# Varying a minibinder against a Eubacteriales recombinase domain

A glutamine in a loop of the target stood out at this site, because the binder met it through backbone and side chains alike. The target was a resolvase/invertase-type recombinase catalytic domain-containing protein from Eubacteriales, and its partner was a 64-residue minibinder. Nothing was measured at the bench; every structure and every effect on binding was a computed prediction.

The target sequence: MKMKRRIGIYHYQYYRGACKLCYRHFIQEMVESYEKCHEVAEEIYGKENCEFLHYTDFGQYDSENTDRPSFRRIMEAIEKKELDVVMCYGLNNITINEELLIKFYKYVRSQGMEFLTADHGRDAMKYIDIYIEKNNL

The starting binder: MKKTKRKKKNGMHLTIEQDGDNLYISLETKSKKVKPKEVADVIIEGLEIFDADPSKELDVVIPN

Predicted complex (target, then binder):
Amino acid sequence: MKMKRRIGIYHYQYYRGACKLCYRHFIQEMVESYEKCHEVAEEIYGKENCEFLHYTDFGQYDSENTDRPSFRRIMEAIEKKELDVVMCYGLNNITINEELLIKFYKYVRSQGMEFLTADHGRDAMKYIDIYIEKNNL
Amino acid sequence: MKKTKRKKKNGMHLTIEQDGDNLYISLETKSKKVKPKEVADVIIEGLEIFDADPSKELDVVIPN
Repeated sequence: MKMKRRIGIYHYQYYRGACKLCYRHFIQEMVESYEKCHEVAEEIYGKENCEFLHYTDFGQYDSENTDRPSFRRIMEAIEKKELDVVMCYGLNNITINEELLIKFYKYVRSQGMEFLTADHGRDAMKYIDIYIEKNNL
Repeated sequence: MKKTKRKKKNGMHLTIEQDGDNLYISLETKSKKVKPKEVADVIIEGLEIFDADPSKELDVVIPN
């Protein structure tokens, strides 16, 4: 039996919030982002080996921090070892704050988890590790 | 004025909060069988209820 992977996909997306047509557009972007995450993970691990949990923070949350309800929930899941993989569509779907992003990545890896992005799959870890090493971070 | 609504449906927990012109939406899935379009449907449904009556609680009980 192949090993099942519990994949927590985190998705932050800014949304200004005044217009009903506007939120449908941004929700559609989120759907496309999640669908791509599913495709990439399923290609890497096999469709029958992926179990997805979604953590979404959407709206006018500050892009430069991670003080958000669903981010706290995925952090709790990571701490409790309830996940095998943490994934996002792009790094800006976590935070644009580089310091917090690197801290989060290091924490995820310290818990023995893989980290994926939709555009780089597993190679995301290689690229982030190289960046950390080059910049003494 | 701050308004907060919470909804639990199909193994998902949705929170919608409005503070003046600022809208905050958060969702966590508790089921490993949830698909992306289902996440979207729950958020859209919650927002439609919220837009219709922001003071109304989102205590929608969905049968298993």

That glutamine was Q60. From there, the binder's third strand ran along target F58, T56 and H54, pairing backbone to backbone, while its first helix lay against the target's helical surface from Y23 to H38. Each variant was made from the running best and compared with it.

## D21A

Binder D21 sat in a loop, just grazing target R16 and Q60. For the D21A variant, the predicted affinity held steady. Alanine still brushed Q60, so the carboxylate had probably contributed little. The starting design remained the running best.

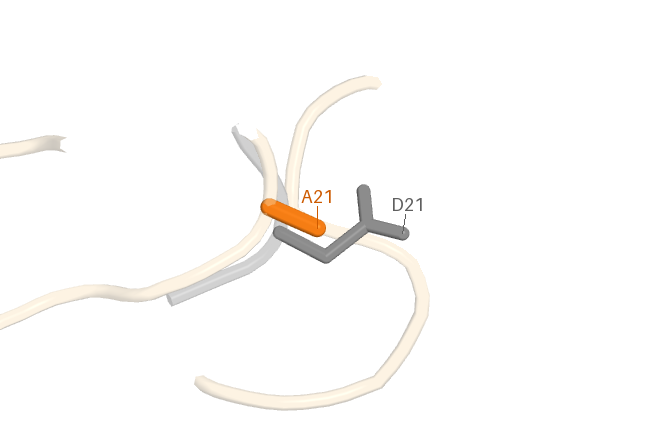
D21A, with the old side chain gray and the new one orange; target residues, blue in close-ups, were too distant to draw here. Each close-up shows one of several predicted models, with close polar atoms joined by dashes; the text goes by what most predictions agree on, which may be fewer bonds.

## K56E

Binder K56, also in a loop, had no lasting contact with the target. With K56E, predicted affinity went up, and the mutation was kept. Glutamate made no lasting contact either, so the interface offered no direct explanation, although reversing a charge can act at a distance.

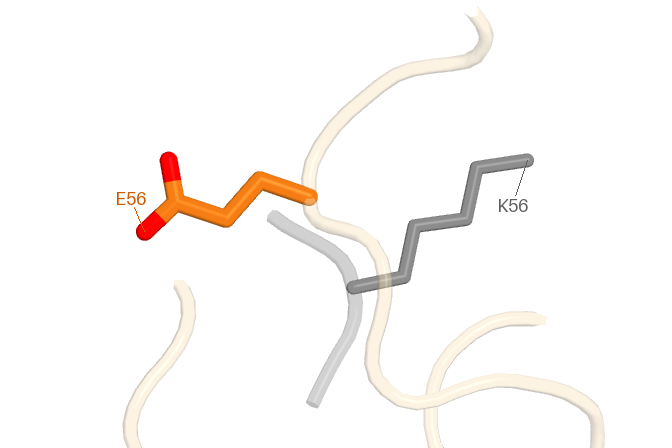
K56E, with no target residue near enough to draw.

## A40G

In the binder's first helix, A40 lightly touched target I27, M30 and V31. A40G favored binding in the model and was carried forward. Glycine grazed the same residues, but binder I25 gained a backbone hydrogen bond to target Y61, and binder I44 now rested against target R24. Glycine usually costs a helix stability; here, losing the methyl group may have let the binder settle more snugly.

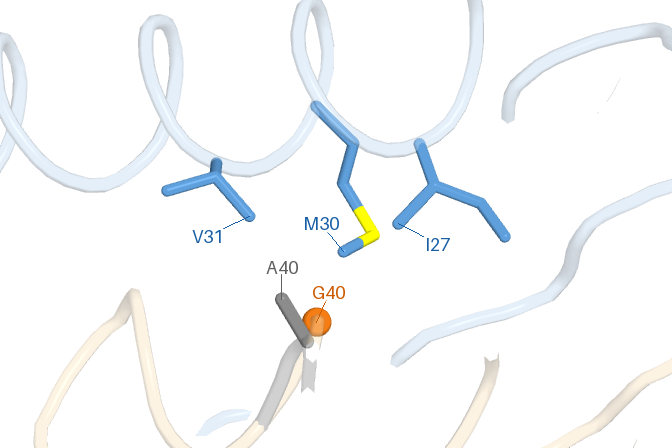
A40G beside target I27, M30 and V31.

## K32R

Binder loop residue K32 lay against target E51 and L53 and formed a salt bridge with E51. What K32R did, basically, was reduce predicted binding sharply, and it was dropped. Arginine held no steady contact, binder L23 came away from target Y15, and binder I25 lost its bond to target Y61. The charge was the same, so the broader guanidinium group may have fitted poorly.

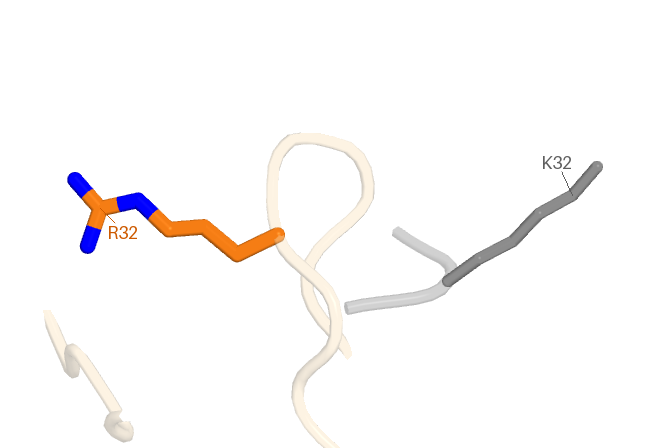
K32R, with the old binder laid onto the new pose and no target residue within drawing range.

## K32T

The same lysine, with its packing and its salt bridge, was next changed to threonine. In the K32T variant, the binder's modelled hold on the target was stronger, making this the running best. Threonine nestled against target E51 and L53 without the salt bridge, suggesting that a compact fit mattered more here than charge pairing.

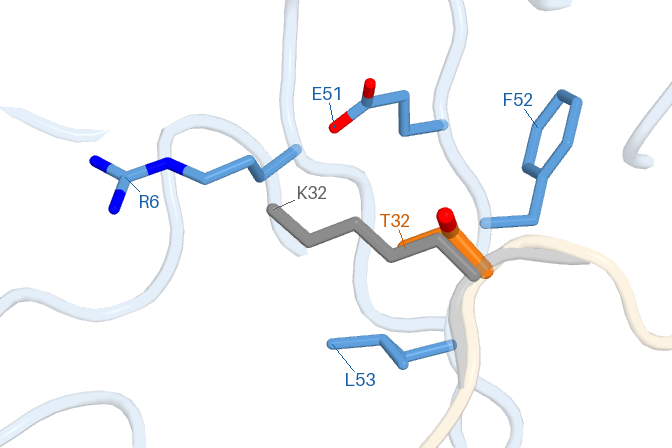
K32T with target R6, E51, F52 and L53.

## K7L

K7, on the binder's first strand, made no persistent contact with the target. The computed verdict on K7L was improved binding, and leucine stayed. It did not engage the target either, so any benefit was presumably indirect, perhaps through the binder's own fold.

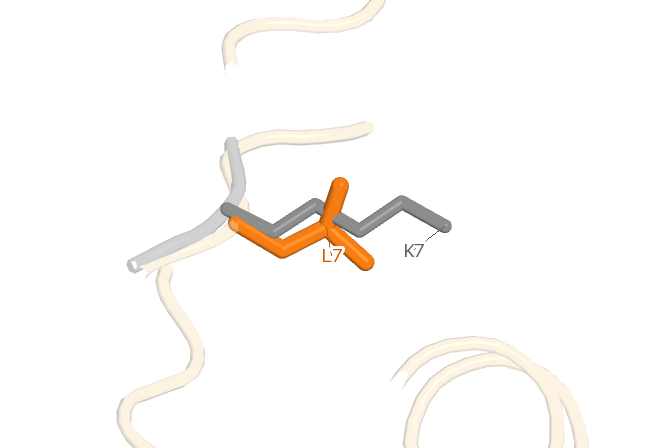
K7L, with the target too distant to draw.

## L47M

Binder L47, in the first helix, leaned on target Y23. For L47M, the expected affinity stayed about level, and leucine was retained. Methionine met the same ring, and binder S26 gained a hydrogen bond to target S70. One medium-sized hydrophobic side chain apparently served as well as the other.

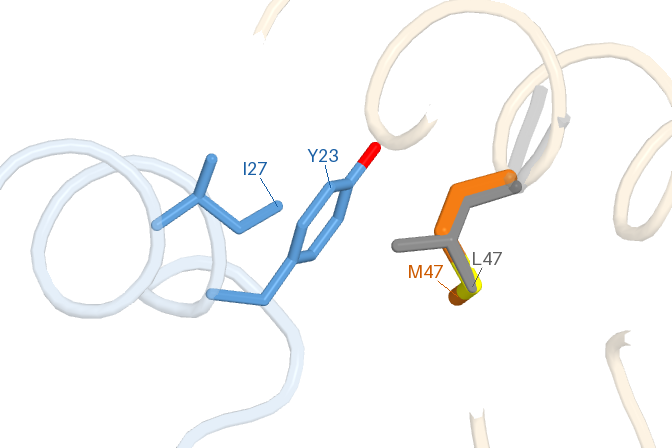
L47M beside target Y23 and I27.

## T32P

Back in the binder loop, T32 rested against target E51 and L53. The affinity prediction for T32P came back flat, so threonine remained. Proline kept the E51 contact but not L53, while binder S26 picked up a hydrogen bond to target S70. This loop seemed to accommodate compact residues, even a rigid one.

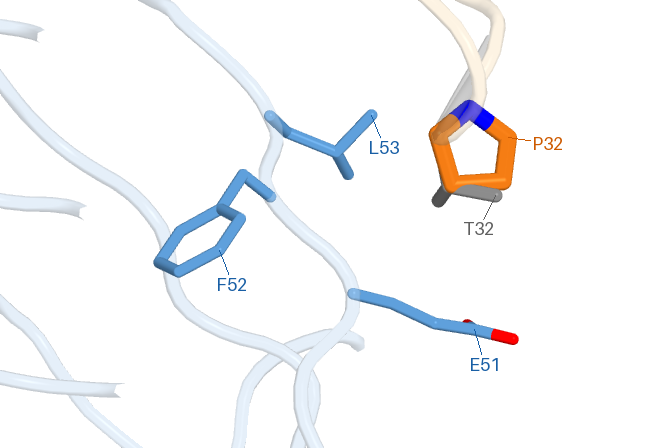
T32P with target E51, F52 and L53.

## K5L

Binder K5, another first-strand lysine, had no regular partner on the target. K5L was predicted to favor binding and joined the running best. Leucine found no partner either, leaving the gain unexplained by contacts.

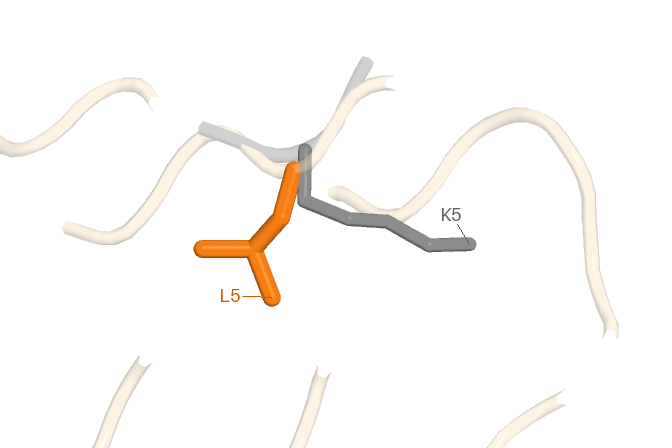
K5L, with no target residue close enough to show.

## P36I

P36, in the binder's first helix, was tucked against target Y34, E35 and H38. What P36I did was cut predicted binding drastically, and it was set aside. The variant could not be placed on the target with confidence, so its contacts were unknown. Plausibly, a branched side chain could not fit where the proline ring had.

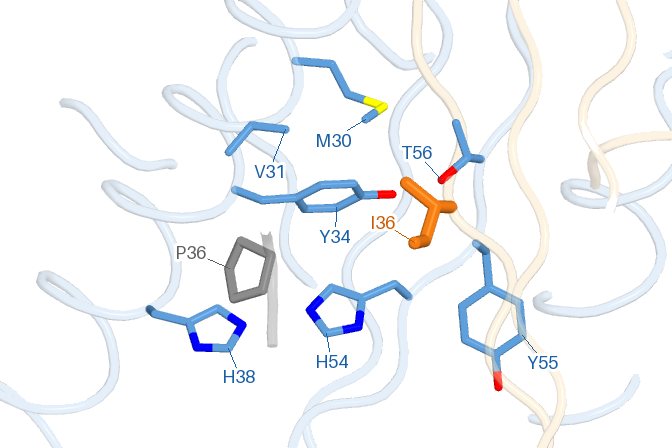
P36I laid onto the earlier design's pose, with target residues including V31, Y34, H38 and H54.

## P36T

Threonine then replaced that proline against target Y34, E35 and H38. In the P36T variant, the predicted hold was far weaker, so proline stayed. Threonine touched the same residues, but hydrogen bonds vanished along the binder's strand, from L23 to target Q60, I25 to target Y61 and S26 to target D57. Both replacements branched at the beta carbon and lacked proline's ring, whose shape may have helped seat helix and strand together.

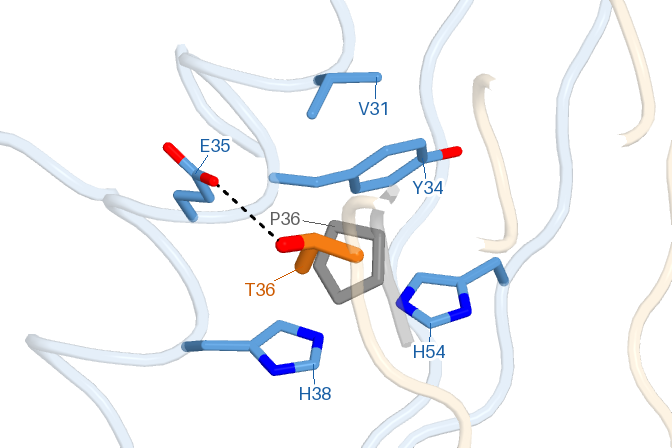
P36T among target V31, Y34, E35, H38 and H54.

## S26W

On the binder's third strand, S26 hydrogen-bonded to target D57 and Y61 and touched P69. The predicted verdict on S26W was steady binding, and serine was kept. Tryptophan lay against P69 without those bonds, and binder I44 left target R24. Its larger surface may have offset the losses.

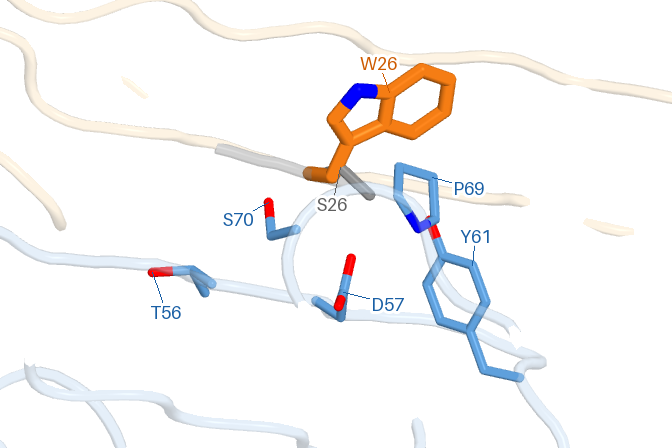
S26W with target T56, D57, Y61, P69 and S70.

## L47Y

Binder L47, the helix residue resting on target Y23, was now changed to tyrosine. For L47Y, the computed affinity declined steeply, and leucine stayed. No reliable bound arrangement emerged. Since methionine had been tolerated, the likely difficulty was the rigid, bulky ring or its polar hydroxyl.

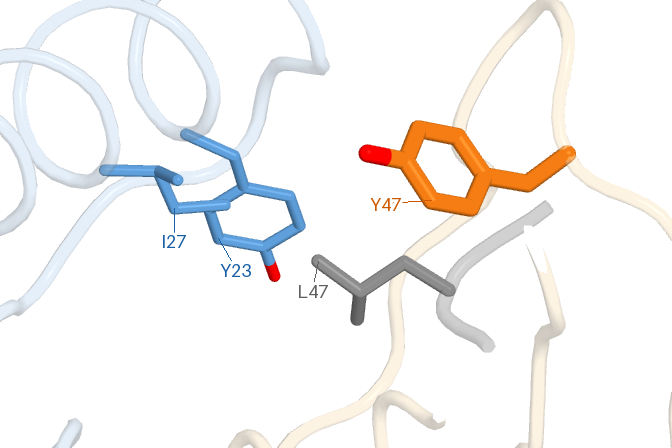
L47Y laid onto the earlier design's pose, beside target Y23 and I27.

## T4K

T4, on the binder's first strand, had no sustained target contact. With T4K, predicted affinity registered as flat, and the mutation was not adopted. Lysine made no sustained contact either. Adding a positive charge at no apparent cost suggested that net charge alone did not explain the earlier gains from replacing lysines.

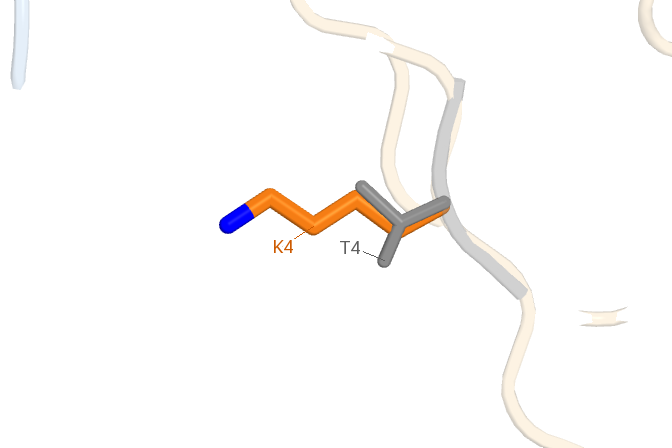
T4K, with no target residue within drawing range.

## L27P

Binder L27, in the third strand, used its backbone to bond with the backbone of target T56 and with S70. L27P had a neutral influence on modelled binding and was not kept. Proline, which lacks an amide hydrogen, touched T56 but made neither bond. Binder I25 also lost its bond to target Y61, E28 its packing against target Y55, and T29 its backbone pairing with target H54. The contacts did not explain why this cost so little.

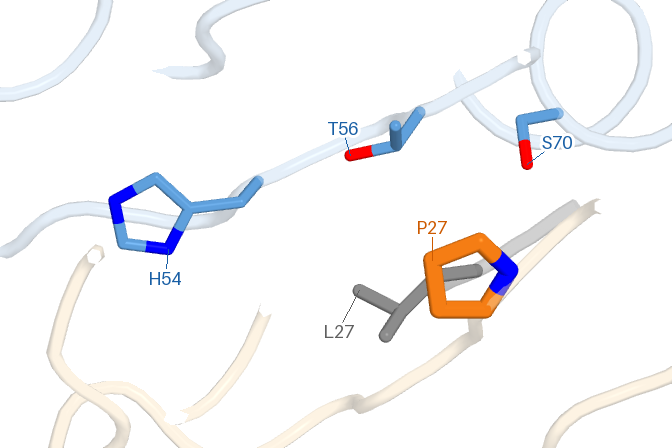
L27P with target H54, T56 and S70.

## E48Y

E48, in the binder's first helix, formed a salt bridge with target R24. What E48Y did, basically, was leave predicted binding as it was, and glutamate remained. Tyrosine found no stable contact, and binder I44 slipped off R24 too. The salt bridge therefore looked dispensable, perhaps because water competed for those charges.

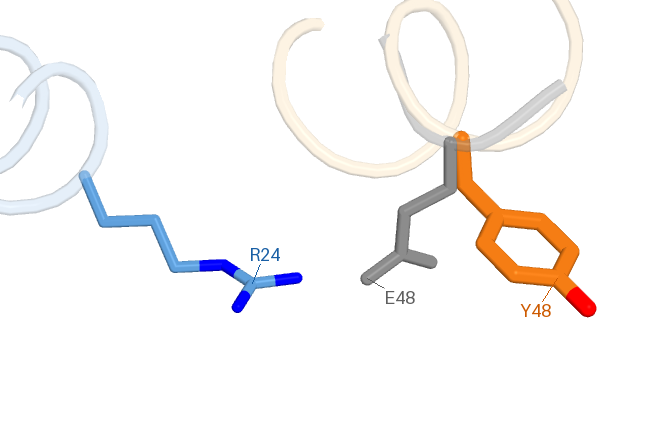
E48Y beside target R24.

## I25L

Binder I25, on the third strand, paired with the backbone of target F58, packed against that residue and made a backbone hydrogen bond to Y61. In the I25L variant, the expected hold was essentially unchanged, so isoleucine stayed. Leucine preserved the F58 interactions but lost the Y61 bond, which apparently mattered little by itself.

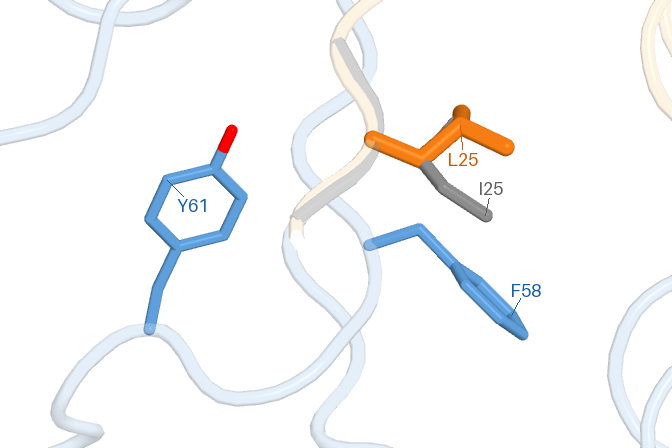
I25L with target F58 and Y61.

## I25V

The same isoleucine, engaged with target F58 and Y61, was then shortened to valine. The verdict on I25V was steady predicted binding, and the running best stood. Valine preserved all those interactions, suggesting that this position accepted aliphatic side chains of somewhat different shapes.

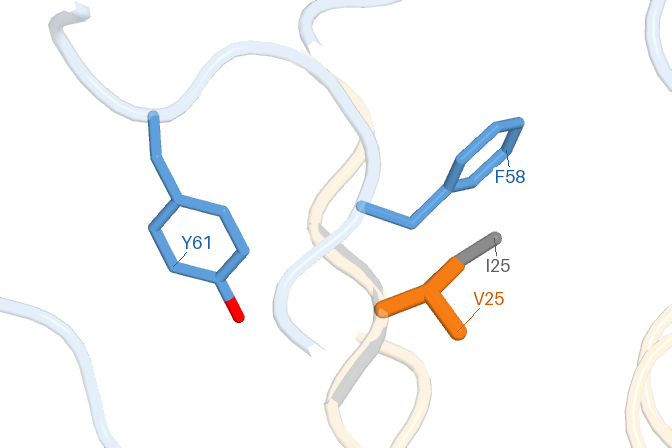
I25V with target F58 and Y61.

## Y24H

Next door on the binder's strand, Y24 lay against target Q60 and Y61. For Y24H, the computed affinity held steady, and tyrosine was retained. Histidine kept that packing and added a hydrogen bond to the Q60 backbone, but binder N22 lost its bond and packing with Q60. Gain and loss may have cancelled.

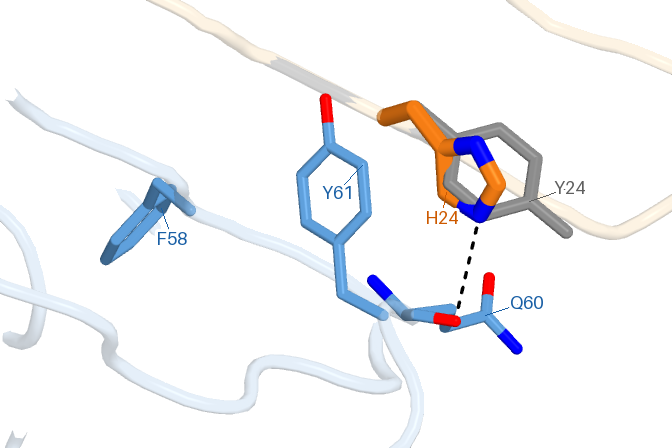
Y24H with target F58, Q60 and Y61.

## K5L+K7L+K32T+A40G+K56E

The overall best design carried K5L+K7L+K32T+A40G+K56E. It was predicted to bind far better than the start, with a confidently modelled interface.

Its sequence: MKKTLRLKKNGMHLTIEQDGDNLYISLETKSTKVKPKEVGDVIIEGLEIFDADPSEELDVVIPN

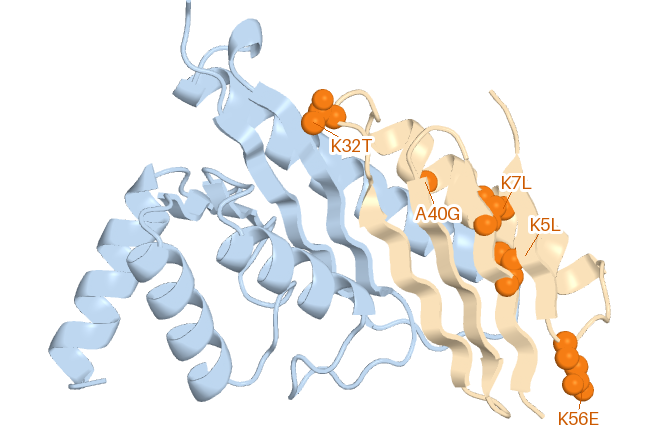
The whole final complex, target pale blue and binder pale orange, with side chains that differed from the start as orange spheres.

So what did this target want? The predictions favored a binder strand, residues 22 to 29, paired with the backbone of target Q60, F58, T56 and H54. Its side chains had some freedom: tyrosine or histidine served at 24, isoleucine, leucine or valine at 25, and serine or tryptophan at 26.

Alongside it, they favored a binder helix with proline at 36 against target Y34, E35 and H38, and glycine at 40. Hydrophobic binder residues V39, I43 and I44 covered target I27 and M30, and leucine or methionine at 47 met target Y23. Salt bridges joined binder E28, E48 and D51 to target R73, R24 and K20, respectively, though only E48 was varied, and it appeared optional.

Elsewhere in the binder, the predictions preferred a compact residue at 32 beside target E51 and, away from the interface, leucines at 5 and 7 and glutamate at 56. The choices they disfavored most were arginine at 32, isoleucine or threonine at 36, and tyrosine at 47.